# Editing a minibinder against a HigB family toxin

Our target was a bacterial HigB family toxin from a type II toxin-antitoxin system.

Target sequence: MHVISRKPLNEFIERKDRTAKPALDRWYQTMKRNDFHSPDELLQMFSRQKVDRVDEFTVFDIGGKTAARLIVAIHYNRKKVYIRDVLTHAEYEKGNWKE

Starting binder sequence: QALSDAEWDAFDRLADRAGDDDDEVYAMYQRIMRYGPPEEVLRAVAARSPAARELMREAADEQGIDFDRFLALFRETFRGIP

The predicted pose of the binder on its target:
Amino acid sequence: MHVISRKPLNEFIERKDRTAKPALDRWYQTMKRNDFHSPDELLQMFSRQKVDRVDEFTVFDIGGKTAARLIVAIHYNRKKVYIRDVLTHAEYEKGNWKE
Amino acid sequence: QALSDAEWDAFDRLADRAGDDDDEVYAMYQRIMRYGPPEEVLRAVAARSPAARELMREAADEQGIDFDRFLALFRETFRGIP
């Protein structure tokens, strides 16, 4: 799938949590290498405990020292993944990204 | 903010054209999600509203993007809106 874009992943690694880099890199490569056609196919590749759906968004539990959360909008028919936010767990629990 | 079908189509077309050089597509997506639904902004731009143009200019300036280029890209990307 086409992930738009790598920039927010790099910014999160550089500015907030460098220890999330291996998991974010693995997530990025997994998404680039595969075409998922539905949420069910996505859950077969990722642990159901690591993926949540919140409204139209998909939220990945990435990890790292900050227990990072990756929030994306997936357009399955067009094979596009738009990055909404990359947050520390503390930022995610505040819920400001929904505003 | 949920994207409409037209907004999805516009972003998907822009992303296809950009390929791996997609940081501007990301910036466009983030601005629309942050500043509200683009349909209202695009309608106001089509009507040549001074207030809507100022909102678009402020959004472009905050991200360091030339306003005329941003507006042209926005209109082309959201074909059929004006």
């Amino acid at each position: 799938m086409h992930v738009i874009s790598r920039k927010p992943l790099n910014e999160f690694i550089e500015r907030k949590d460098r220890t999330a880099k291996p998991a974010l890199d693995r997530w990025y490569q997994t998404m680039k290498r595969n075409d998922f056609h539905s949420p069910d196919e996505l859950l077969q590749m990722f642990s159901r405990q690591k993926v949540d759906r919140v409204d139209e968004f998909t939220v990945f539990d990435i990890g790292g020292k900050t227990a990072a959360r990756l929030i994306v909008a997936i357009h399955y028919n067009r094979k596009k993944v738009y990055i909404r936010d990359v947050l520390t767990h503390a930022e995610y629990e505040k819920g400001n990204w929904k505003e | 903010q949920a994207l409409s079908d037209a907004e999805w189509d516009a972003f998907d077309r822009l992303a296809d054209r950009a390929g791996d050089d997609d940081d501007e597509v990301y910036a466009m997506y983030q601005r629309i999600m942050r500043y509200g639904p683009p349909e209202e902004v695009l309608r106001a731009v089509a009507a040549r509203s001074p207030a809507a143009r100022e909102l678009m200019r402020e959004a472009a300036d905050e991200q360091g993007i030339d306003f005329d280029r941003f507006l042209a890209l926005f209109r082309e990307t959201f074909r059929g809106i004006p």

Every structure and binding outcome you'll meet here was computed rather than measured.

## Design 1

We began with binder edits Asp12 to Glu, Gly19 to Ser and Tyr26 to Thr; predicted binding was greatly diminished. Asp12 had hydrogen-bonded to target His75 and Tyr82, Gly19's backbone had bonded to target His2, and Tyr26 had rested against target Ile4, Ser5, Pro8 and Ile83. The variant couldn't be placed reliably, so I can't say which contacts failed.

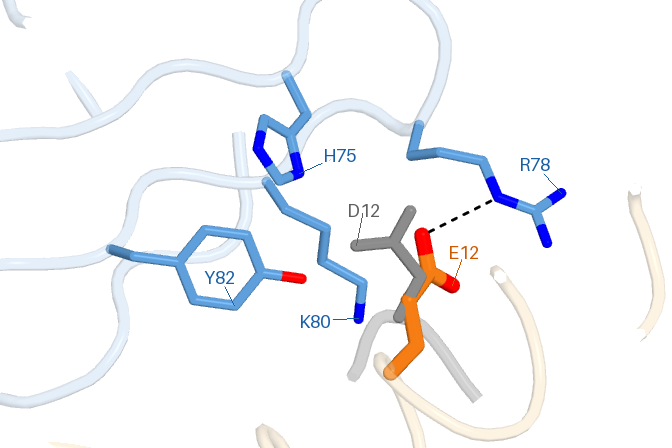
Asp12 to Glu is shown with the old side chain gray, the new one orange, and target His75, Arg78, Lys80 and Tyr82 blue. The close-ups each come from a single predicted structure, whose polar contacts are dashed; the text goes by what most predictions agree on, which may be fewer bonds.

## Design 2

With Asp9 to Gln and Asp22 to His, predicted affinity fell sharply relative to the parent sequence, our best so far. Binder Asp9 had formed a salt bridge with target Arg78, and Asp22 a hydrogen bond with target His2. No trustworthy complex emerged, but removing acids beside a basic surface may have been costly.

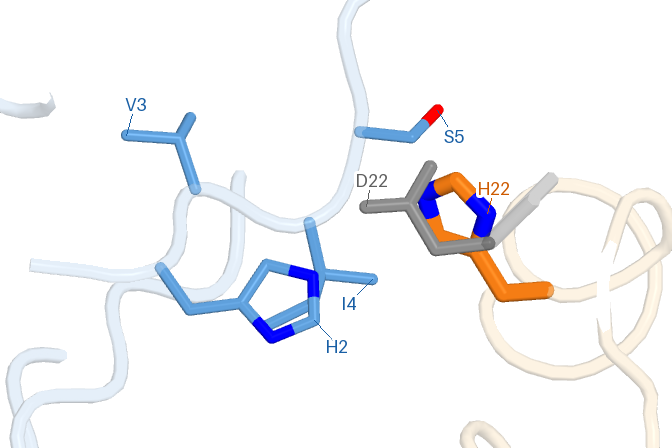
Asp22 to His is overlaid on the parent's pose, near target His2, Ile4 and Ser5.

## Design 3

If I had to sum up the prediction for Gly19 to Asn with Tyr29 to Asp, it'd be much worse. Binder Tyr29 had leaned on target Tyr82, and aspartate is a poor substitute for an aromatic ring. The loop at binder position 19 may also have needed glycine's flexibility, though the new pose was too uncertain to tell.

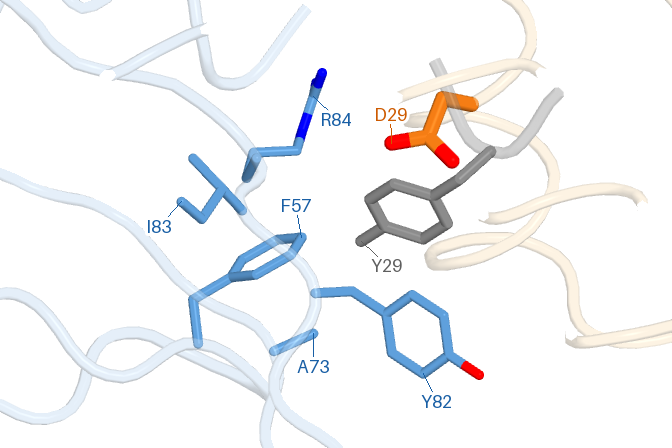
Tyr29 to Asp is overlaid on the parent's pose, near target Phe57, Tyr82 and Arg84.

## Design 4

The thing to know about Phe11 to Tyr with Tyr26 to Phe is that the pair greatly weakened the modelled interaction. Binder Phe11 had touched target Tyr82, while Tyr26 had covered the patch around target Ile4. Both rings survived, one gaining a hydroxyl and one losing it, and the contacts don't explain so large a loss.

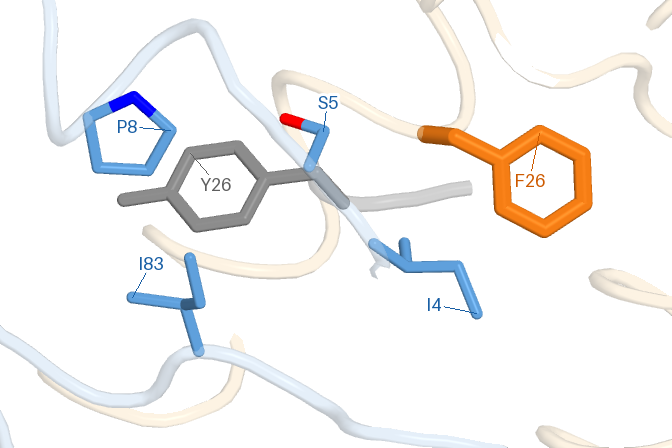
Tyr26 to Phe appears with target Ile4, Ser5, Pro8 and Ile83.

## Design 5

Next came Asp9 to Tyr, Ala27 to Glu and Pro37 to Arg; predicted binding was enhanced. On the binder's first helix, Tyr9 lay against target Arg78, replacing a salt bridge with the kind of packing that suits arginine's flat end. On the second helix, Glu27 made a salt bridge to target Lys7, where alanine had made no lasting contact. Arg37, in a binder loop, had no steady partner. I can't divide the credit, and all three edits entered the parent sequence.

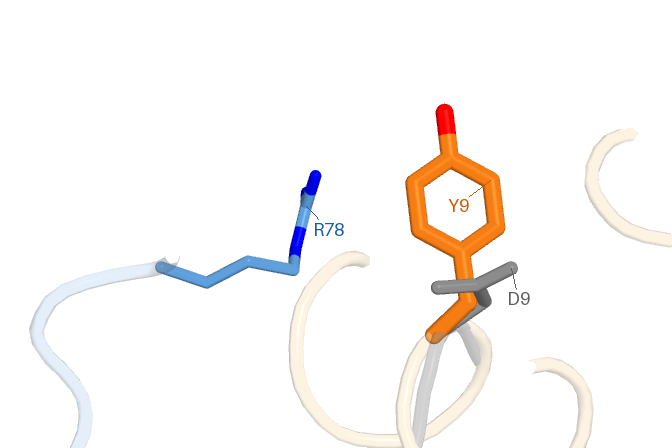
Asp9 to Tyr appears beside target Arg78.

## Design 6

For Asp12 to Glu with Gly19 to Ala, expected affinity dropped far below the new parent's. Binder Asp12 had sat among target His75, Arg78, Lys80 and Tyr82. Glutamate kept the charge but may have been too long, or alanine may have strained the loop beside target His2. Without a dependable pose, both remained guesses.

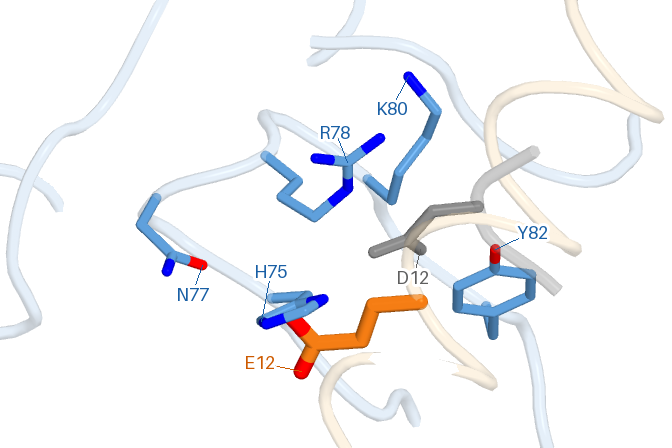
Asp12 to Glu is overlaid on the parent's pose, among target His75, Arg78, Lys80 and Tyr82.

## Design 7

My summary of Asp16 to Lys, Asp23 to Pro and Glu27 to His would be far worse predicted binding. These binder acids had engaged target Lys80, Ser5 and Lys7, respectively. The variant's placement was unclear, but lysine could have repelled target Lys80, and proline could have disturbed the binder's second helix.

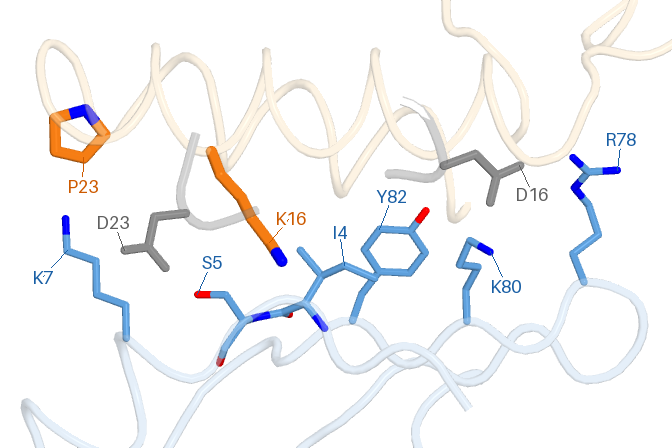
Asp16 to Lys and Asp23 to Pro are overlaid on the parent's pose, near target Ser5, Lys7 and Lys80.

## Design 8

What mattered about Ala15 to Glu, Asp22 to Ser and Glu27 to Gln was that they severely weakened the computed interaction, leaving no convincing pose. Binder Ala15 had nestled against target Ile4 and Lys80, perhaps with little room for glutamate. The other edits removed the acids that had met target His2 and Lys7.

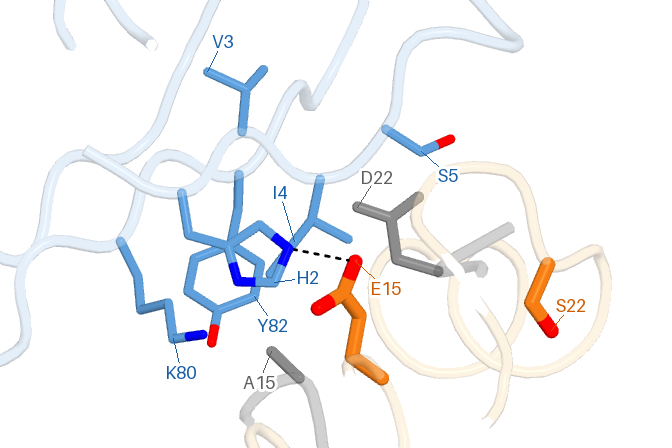
Ala15 to Glu and Asp22 to Ser appear with target His2, Ile4, Ser5 and Lys80.

## Design 9

Here we had Trp8 to Leu and Asp12 to Tyr; predicted binding was diminished. Binder Trp8 had spanned target His75 and Tyr82, whereas the smaller leucine reached only His75. Binder Tyr12 packed into its site and kept the hydrogen bond to target His75, but lost the one to Tyr82 and the salt bridge to Arg78. Its added bulk apparently didn't cover the combined losses.

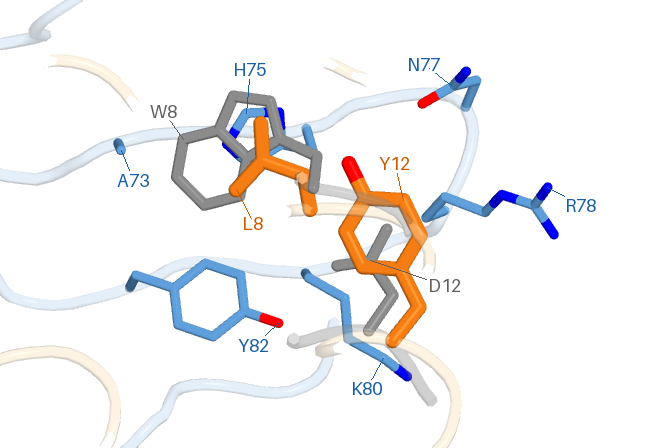
Asp12 to Tyr and Trp8 to Leu appear with target His75, Arg78, Lys80 and Tyr82.

## Design 10

With Tyr29 to Trp and Arg34 to Ala, predicted affinity fell steeply, and the binder's position became uncertain. Binder Arg34 had bonded to the backbone of target Arg84, despite their like charges, and formed a salt bridge with target Asp85. Alanine's side chain can do neither, and tryptophan may have crowded target Tyr82.

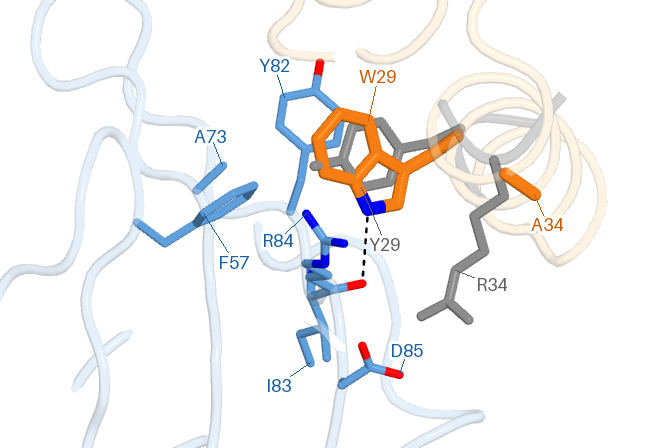
Tyr29 to Trp and Arg34 to Ala appear with target Tyr82, Arg84 and Asp85.

## Design 11

If I had to sum up Met33 to Phe with Arg34 to Tyr, I'd say much worse in the prediction. Binder Met33 had only grazed target Arg84, and replacing Arg34 again removed the charge paired with target Asp85. That shared loss was suggestive, but I had neither a single edit nor a reliable pose to confirm it.

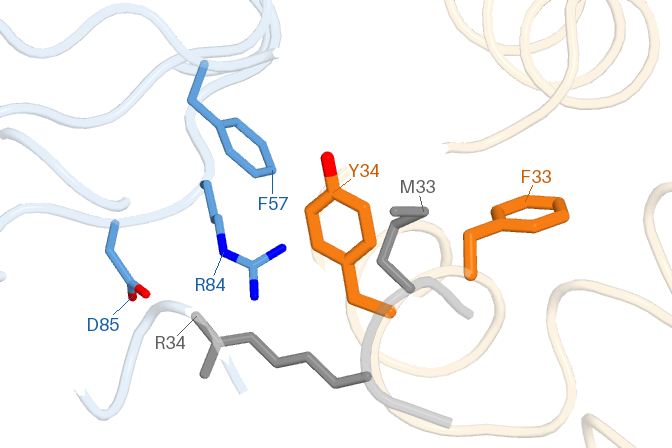
Arg34 to Tyr and Met33 to Phe appear with target Phe57, Arg84 and Asp85.

## Design 12

The thing to know about Gln30 to Met with Val45 to Tyr is that the pair greatly strengthened the predicted interaction. Binder Gln30 had hydrogen-bonded to the backbone of target Ile83 and Arg84, while methionine simply rested on Arg84. Binder Tyr26 also lost touch with target Ile83, and binder Arg34 lost its bond to the target backbone. Tyr45, on the binder's third helix, made no persistent target contact, so the contacts don't explain the gain. Both edits joined the parent sequence.

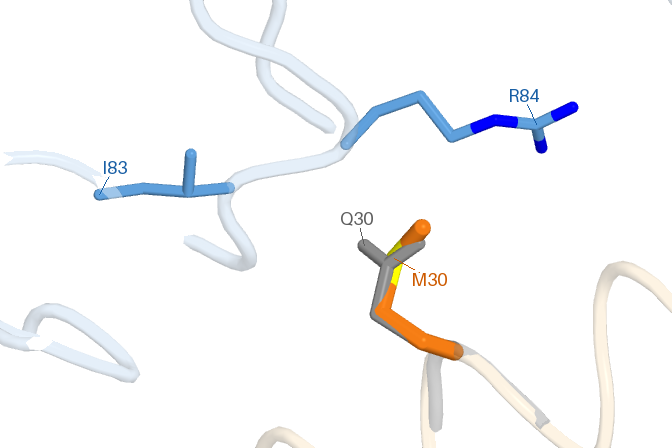
Gln30 to Met appears beside target Ile83 and Arg84.

## Design 13

Then came Ala2 to Arg and Met30 to Gln; modelled binding was enhanced, and this became the parent sequence. Glutamine's amide restored the bonds to the backbone of target Ile83 and Arg84. Binder Tyr26 regained target Ile83, although binder Asp22 slipped off target Ile4. Arg2, in a binder loop, found no regular partner. Since methionine proved dispensable, I suspect Tyr45 drove the previous gain, but it was never tested alone.

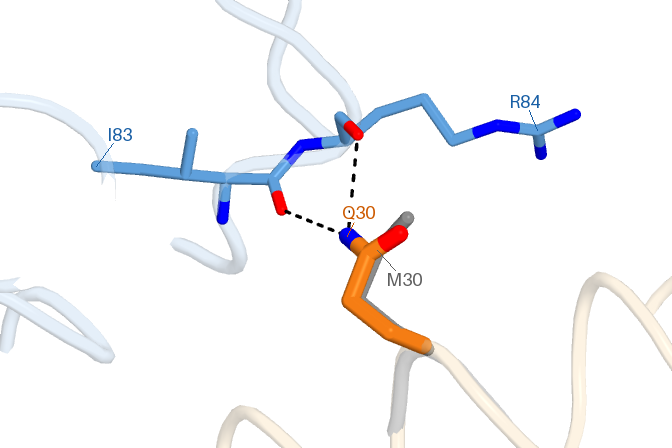
Met30 to Gln appears beside target Ile83 and Arg84.

## Design 14

For Tyr9 to Asp with Phe11 to Tyr, computed affinity fell far below the parent's. Binder Asp9 recovered its salt bridge to target Arg78, but binder Asp12 lost its own, and binder Arg13 now sat near that same positive charge. Binder Tyr11 still touched target Tyr82. The rearranged charges may have hurt, though Phe11 to Tyr had also featured in the loss in design 4.

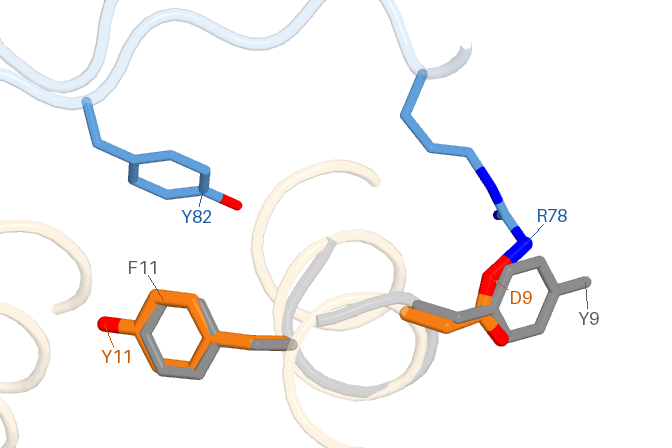
Tyr9 to Asp and Phe11 to Tyr appear with target Arg78 and Tyr82.

## Design 15

I'd sum up the prediction for Asp22 to Met with Tyr26 to Phe as far worse. Binder Met22 lost the hydrogen bond to target His2 and only brushed Ile4 and Ser5. Binder Phe26 stayed against target Ile4, Ser5 and Pro8 but no longer reached Ile83, suggesting that tyrosine's hydroxyl had helped fill the site.

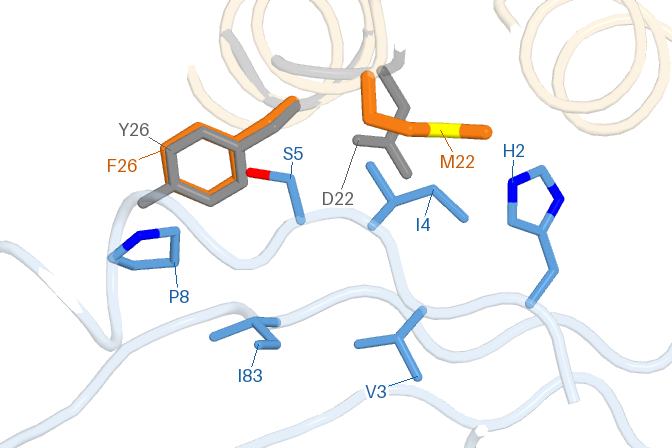
Tyr26 to Phe and Asp22 to Met appear with target His2, Ile4, Ser5, Pro8 and Ile83.

## Design 16

What you should know about Trp8 to Leu with Asp22 to Asn is that they greatly weakened the expected interaction. Binder Leu8 again missed target Tyr82, and Asn22 held no steady contact despite resembling aspartate in shape, so charge may have mattered there. Elsewhere, binder Tyr26 lost target Ile83, while target Arg78 gained a salt bridge from binder Asp16 and a like-charged neighbour in binder Arg13.

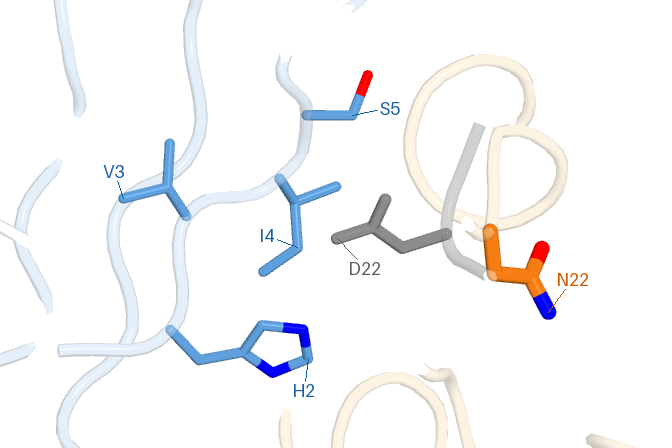
Asp22 to Asn appears with target His2, Val3, Ile4 and Ser5.

## What the predictions favored

The best was design 13, predicted to bind far better than the start. It carried Ala2 to Arg, Asp9 to Tyr, Ala27 to Glu, Pro37 to Arg and Val45 to Tyr.

Final binder sequence: QRLSDAEWYAFDRLADRAGDDDDEVYEMYQRIMRYGRPEEVLRAYAARSPAARELMREAADEQGIDFDRFLALFRETFRGIP

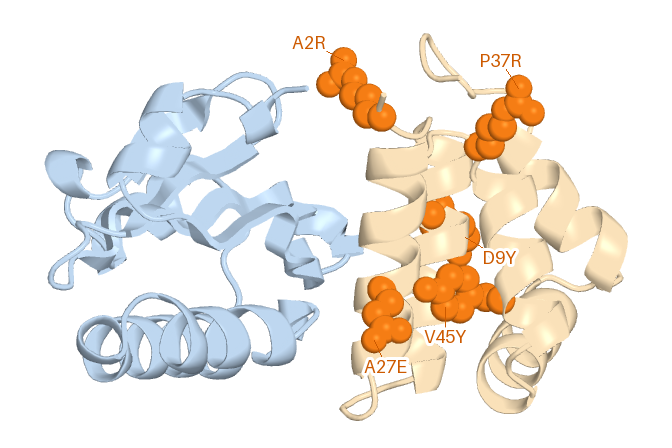
The final complex shows the target in pale blue and the binder in pale orange, with side chains that differ from the start as orange spheres.

So what did this target want? The predictions favored acids facing its basic residues: binder Asp12, Asp16, Asp20 and Glu27 paired with target Arg78, Lys80, Lys32 and Lys7, respectively. Hydrogen bonds ran from binder Asp12 to target His75 and Tyr82, from Gly19 and Asp22 to target His2, from Asp23 to target Ser5, and from Gln30 to the target backbone.

They also favored aromatic packing, with binder Trp8, Phe11 and Tyr29 around target Tyr82, Tyr9 on target Arg78, and Tyr26 joining the smaller Ala15 and Val25 on target Ile4. Binder Arg2, Arg37 and Tyr45 arrived with improvements, but their roles stayed unexplained.

I'd avoid replacing binder Asp12, Gly19, Asp22 or Tyr26, even conservatively, and I'd be wary of shrinking Trp8, neutralizing Glu27, or changing Phe11, Tyr29 or Arg34. Every design that did so was predicted to bind worse, although the edits always came in groups, so each individual preference remained an inference.